Fitting a nanobody to the helical face of a RelE/StbE toxin

The site on this RelE/StbE family addiction module toxin from Treponema poses a problem of mixed chemistry. Greasy side chains lie among lysines, arginine and acidic groups, on a mostly helical surface bordered by strand. A binder has to cover the hydrocarbon without stranding the polar groups beside it.

Target: MANNWIVEFYETKAGEKPSLDFINTLEIKLKAKVFRDLGLLENKGNELRLPYSQHIDDGIFELRTIQGNNIVRHLYFFIIEKKIIITHGFRKKTQKTPLSEIQRAKDYRTDYLNRNLEAGGKK

Starting nanobody: QVQLQESGGGLVQAGGSLRLSCAVSGIDVSKTQMYWYRQAPGKQRELVAIIMGSGETIYADSAKGRFTISRDNTKNTVYLQMDNLKPEDTAVYYCNAFDGDDDYWGQGTQVTVSS

Backbone model:
Amino acid sequence: MANNWIVEFYETKAGEKPSLDFINTLEIKLKAKVFRDLGLLENKGNELRLPYSQHIDDGIFELRTIQGNNIVRHLYFFIIEKKIIITHGFRKKTQKTPLSEIQRAKDYRTDYLNRNLEAGGKK
Amino acid sequence: QVQLQESGGGLVQAGGSLRLSCAVSGIDVSKTQMYWYRQAPGKQRELVAIIMGSGETIYADSAKGRFTISRDNTKNTVYLQMDNLKPEDTAVYYCNAFDGDDDYWGQGTQVTVSS
């Protein structure tokens, strides 16, 4: 039986997937590297550490992908049942993750949990 | 022991279609990142398509709109449907599985698209 964590891409109410939309803008080598790092995350889950991942704030984590001179980051959070939700991605512009990106991830988490609590309730 | 075996390659006229299969044993395709890559002579191997364990699919720009990756979990098999083929699609196509620790590769299947 597989013991992998399940990575899921957050989907807005309108049906958009911000992380996949971002990934689809990337050059093919960088895109491939992102999926390799997502595979590491699926395997390691909460055990994934630097240089690949770092806890940022209040249960928001950062997956760090480097391909040549290109650096992108994806924010994510954990939920029950070994699930990992990728909220969105962005290109690195500063060493410290901007507060706006952290807040964006928290807003997406709130939306995800609210809608999945209703779905989990079978309403 | 993990094994991947591609099939379905061959010679096809431009504008034609082929369906590649990758039969997998030793790991569960429904819980594994599965990839199609291709390599033309003298070129670097390049990504074509990915299917995640979740079922989410991703395509290289060259494949988007023409190629479809899918899987049959009961047969533990991954497919690449290739439509509207062009001579530049000529390459050896490889199936690849990544379980987060190890890569597994098939031996490849040749696709040749004649003009």

All structures here are computed, as is every verdict on whether a mutation helps, harms or preserves binding. Numbering runs sequentially along each chain, with no antibody scheme. Mutations always belong to the nanobody, and each variant is built on, and compared with, the best design so far.

Y35D/E56D scores below the starting design. The binder's Y35, in CDR1, only grazed target F35 and R36, while its E56, in CDR2, lay against target F9 and L20 and formed a salt bridge with K17. A shorter aspartate might struggle to do both jobs, but the variant has no reliable pose to check.

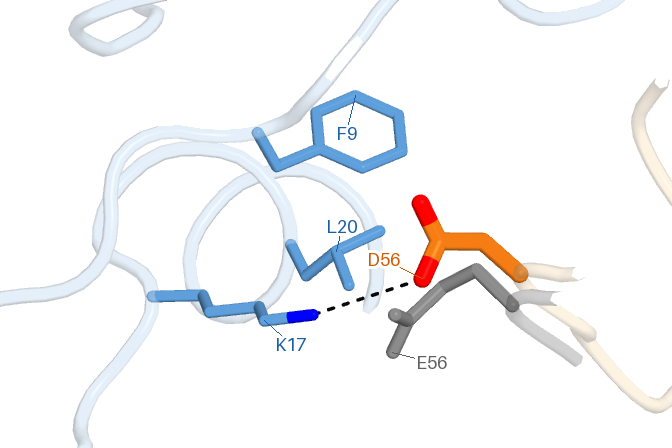
E56D beside target F9, K17 and L20, with the old side chain gray, the new one orange and target residues blue. Throughout, dashed lines are the polar contacts of just the one model drawn; the text follows the consensus of the predictions, so the two can differ.

S54D/D103M falls far below the starting design, also without a dependable pose. It puts an acid in CDR2 near target V7 and removes the CDR3 salt bridge to target R36. Either change could be costly.

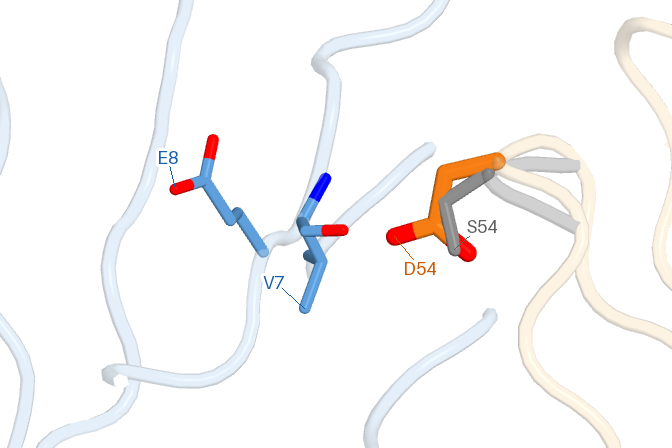
S54D near target V7 and E8, with the variant laid onto the earlier design's pose.

I58F/F98Q scores far above the starting design and becomes the best design so far. In CDR2, isoleucine rested on target K31 and F35; the larger ring spans the hydrophobic patch of F9, L20 and F35. In CDR3, glutamine keeps the old contacts with target R36 and G39 and adds a hydrogen bond to the R36 backbone. Binder Y37 also bonds to target R36, and the binder's G53 backbone to target E42. Both mutations look useful, and the credit cannot be divided.

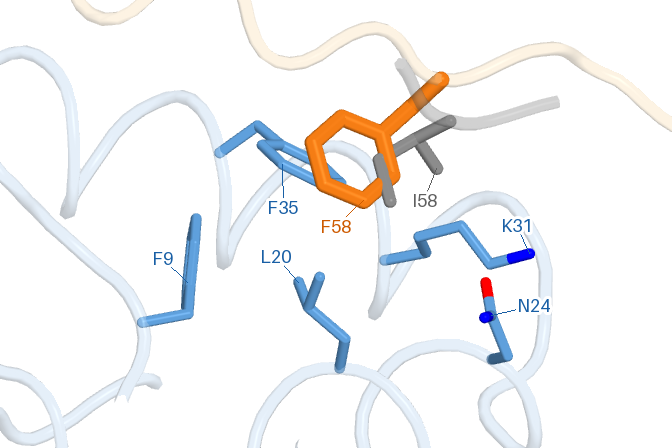
I58F among target F9, L20, N24, K31 and F35.

G53L/Q98W scores about level with the best design so far and is set aside. In CDR2, leucine trades a backbone hydrogen bond to target E42 for packing against it. Tryptophan keeps the bond to the target's R36 backbone and reaches L40. New bonds form to target E42 and N43, but binder Y37 loses its own, so gains and losses may cancel.

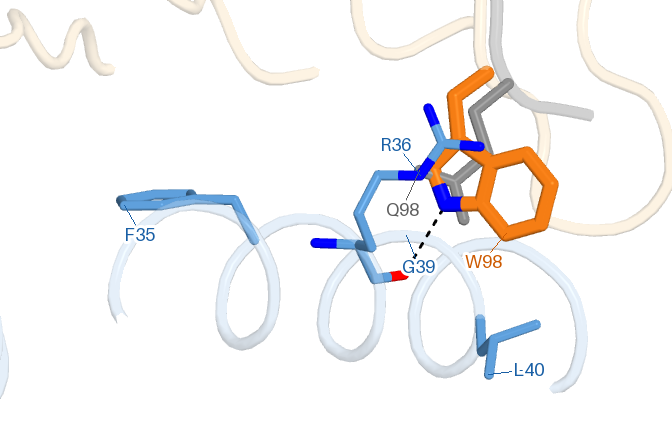
Q98W with target F35, R36, G39 and L40.

With G53D/G100H, the design scores far below the best so far, and no convincing pose emerges. Binder G53 bonded to target E42, and G100, in CDR3, skimmed target L40 and N43. Aspartate might repel E42, or histidine might crowd the helix.

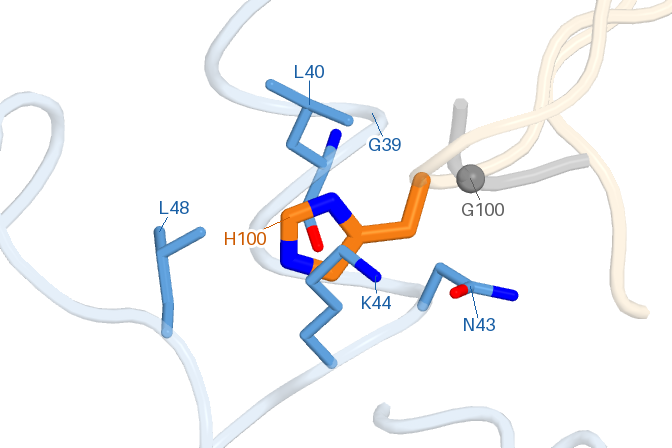
G100H near target G39, L40, N43, K44 and L48, with the variant laid onto the earlier design's pose.

Q33N/S54L also lands far below. In CDR1, glutamine hydrogen-bonded to the backbone of target F35, which the shorter asparagine apparently cannot reach. Leucine, replacing a serine with little contact, meets target I6, but binder M52, G53 and F58 lose contacts with target V7, E42 and F9, respectively. This suggests that CDR2 is being displaced.

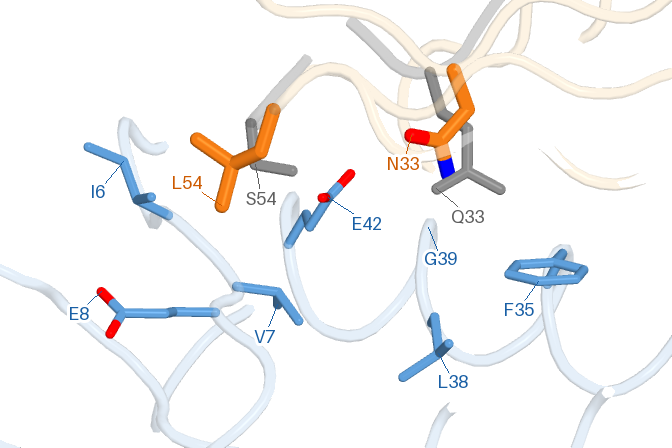
Q33N/S54L with target I6, V7, E8, F35, L38, G39 and E42.

K31R/T32N scores above the best design so far and takes its place. Both positions are in CDR1. Arginine keeps the lysine's backbone hydrogen bond to target N4, and asparagine brushes N4 where threonine had no steady contact. Binder D101 even loses its salt bridge to target K44, so the contacts do not explain the gain.

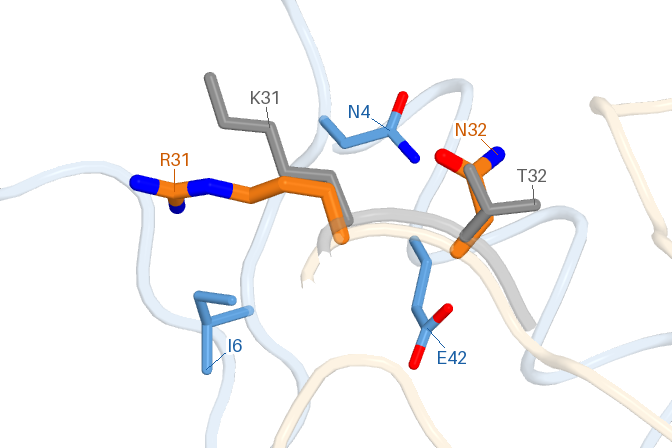
K31R/T32N near target N4, I6 and E42.

N32S/F58L comes in below the new best. Serine merely grazes target M1 instead of N4. Leucine keeps target F35 but exchanges F9 and L20 for I23 and K31, and binder M52 lets go of target L38. Thinner coverage of the hydrophobic patch may outweigh a new salt bridge between binder D61 and target K31.

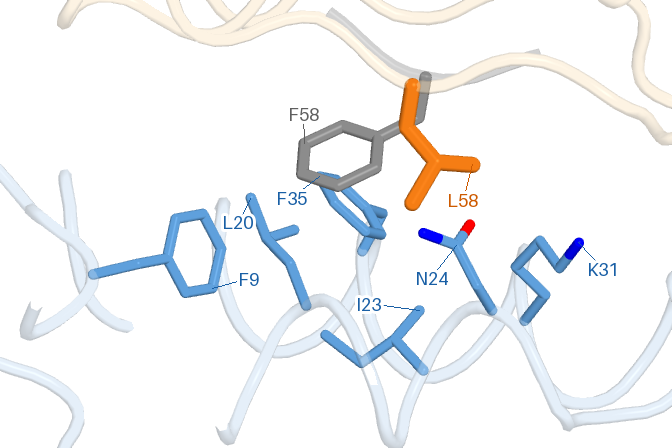
F58L among target F9, L20, I23, N24, K31 and F35.

I50Y/G53N scores far below the best design so far. In CDR2, tyrosine preserves isoleucine's packing on target F35 and adds hydrogen bonds to E42 and the G39 backbone. Asparagine keeps glycine's bond to target E42 and adds one to the W5 backbone. Yet binder Q33 loses its bond to target F35, L47 leaves target I28, and M52 leaves target L38. The new bonds seem to come at the expense of the existing fit.

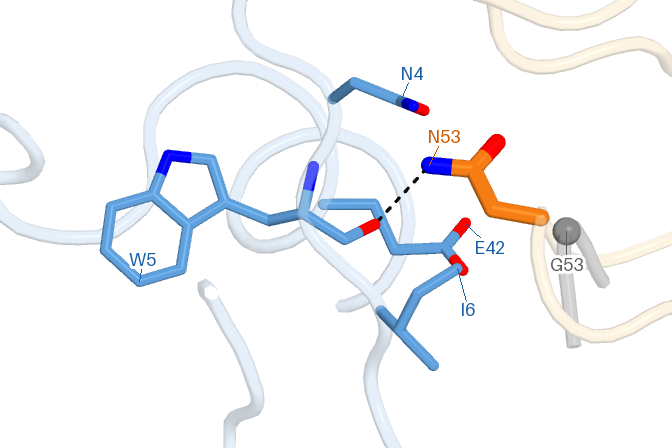
G53N beside target N4, W5, I6 and E42.

D28I/F58N scores above the best design so far and is carried forward. Binder position 28, in CDR1, has no steady target contact before or after. At 58, asparagine gives up target F9 and L20, stays against F35, and hydrogen-bonds to N24 and K31, while the binder's Y59 backbone also bonds to target K31. Position 58 borders both greasy and polar groups, and an amide plausibly serves the polar side as leucine could not. An indirect contribution from D28I remains possible.

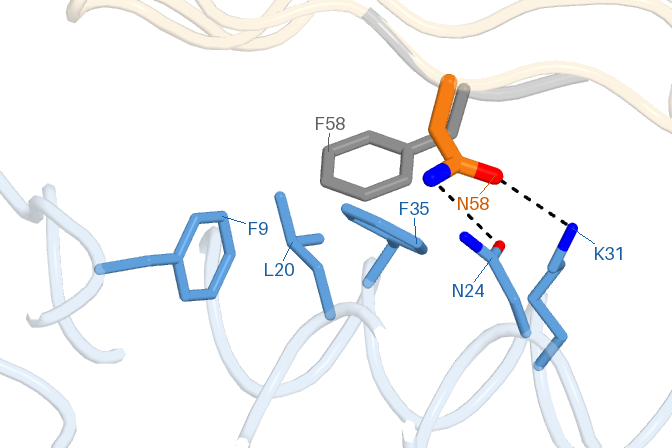
F58N among target F9, L20, N24, K31 and F35.

E56T/D99V scores on a par with that design, which stays in place. Threonine still touches target F9 but loses L20 and the K17 salt bridge. In CDR3, valine gives up aspartate's hydrogen bond to target N43. Neither polar link appears essential, though new packing of binder M52 on target E42 may compensate.

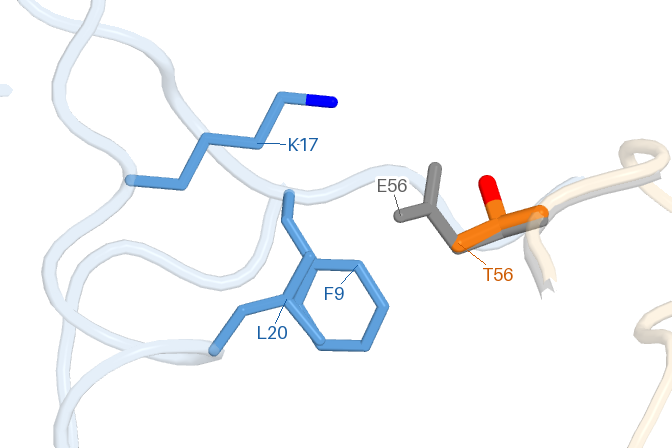
E56T beside target F9, K17 and L20.

E56T/D102E likewise leaves the score about unchanged and is not kept. Threonine again holds only target F9, and neither acid at CDR3 position 102 makes steady contact. This strengthens the case that the bridge to target K17 is optional.

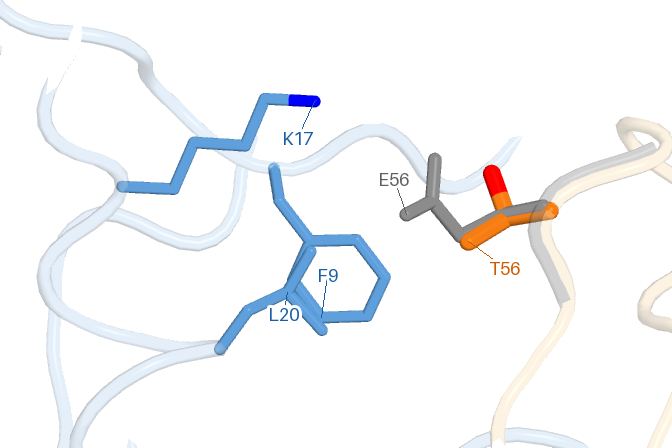
E56T, from the E56T/D102E variant, with target F9, K17 and L20.

Y35F/S54G scores roughly even with the best design so far and is passed over. In that design, binder Y35 and S54 hydrogen-bond to the backbones of target F35 and V7, respectively. Removing both hydroxyls removes both bonds, while the ring still rests on target R36. The two bonds appear dispensable.

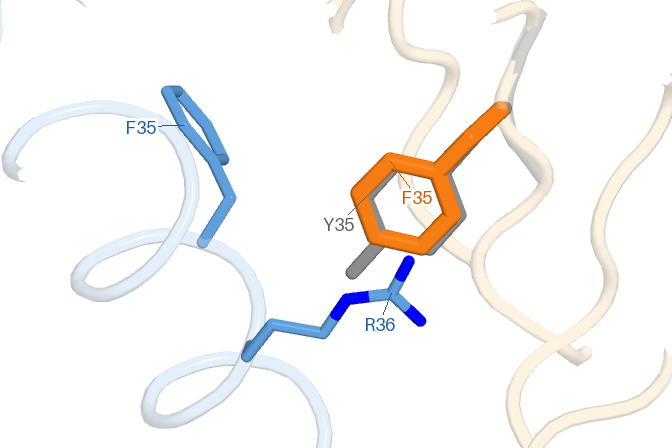
Y35F next to target F35 and R36.

Y35R/D101P also ties, leaving the best design unchanged. Arginine replaces tyrosine's contacts with a like charge near target R36, and binder Y37 and N96 lose their bonds to that residue. In CDR3, aspartate hardly reached target L40 and K44, whereas proline packs against L40 and makes a backbone hydrogen bond to R36. That may offset an awkward pairing of charges.

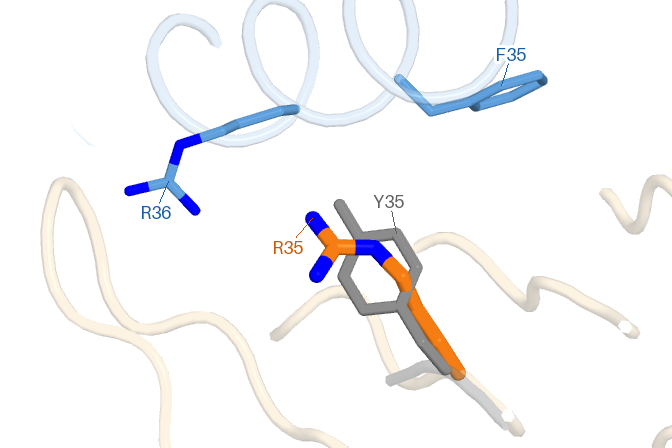
Y35R next to target F35 and R36.

Y35F/S54F scores far below the best design so far. The ring at 35 again lies on target R36. Phenylalanine at 54 replaces serine's hydrogen bond with packing along target V7, E8 and F9, and binder Q33 and G53 lose contacts with target E42. Because Y35F was tolerated with glycine at 54, the damage points to S54F, probably through too much bulk beside the strand.

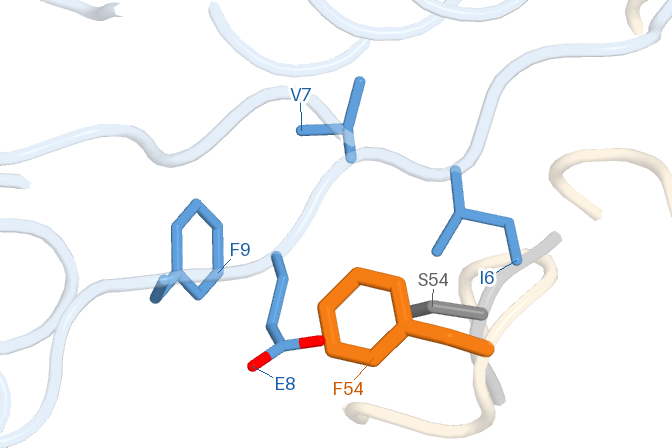
S54F along target I6, V7, E8 and F9.

Y35D/S54Q ends up far below as well. Aspartate abandons tyrosine's contacts with target F35 and R36. Glutamine keeps serine's bond to the target's V7 backbone and adds a backbone bond to E42, but binder Y37 and E56 lose their links to target R36 and K17. Both mutations are suspects, since every variant with aspartate at 35, or anything larger than serine at 54, scores lower.

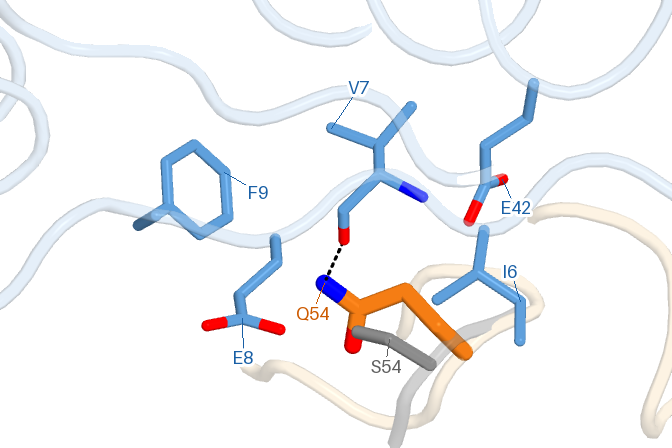
S54Q with target I6, V7, E8, F9 and E42.

The overall best design carries D28I/K31R/T32N/I58N/F98Q. It scores far above the start, and its interface is predicted with confidence.

Final nanobody: QVQLQESGGGLVQAGGSLRLSCAVSGIIVSRNQMYWYRQAPGKQRELVAIIMGSGETNYADSAKGRFTISRDNTKNTVYLQMDNLKPEDTAVYYCNAQDGDDDYWGQGTQVTVSS

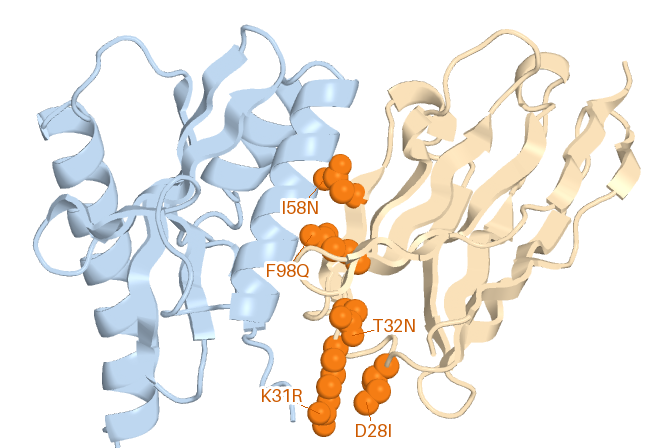
The final complex, with the target pale blue, the binder pale orange and side chains that differ from the start as orange spheres.

For this target, the predictions favor a hydrophobic center with well-placed polar partners around it. Binder I50 and M52 cover target F35, with M52 extending to V7, F9 and L38, while framework L47 covers target I28 and A32. At binder position 58, a large ring can span the greasy patch, but the best design uses a small amide that bonds to target N24 and K31. Glutamines at binder positions 33 and 98 reach the helix backbone, and binder Y37, N96 and D103 surround target R36 with hydrogen bonds and a negative charge.

Binder positions 56, 99 and 102 look more forgiving. The predictions favor keeping binder position 54 as small as serine or glycine. More tentatively, since these mutations came in pairs, they argue against aspartate at 35 or 53, a shorter side chain at 33, and tyrosine at 50. Extra contacts offer little predicted benefit when they disturb the fit around target F35 and the neighboring strand.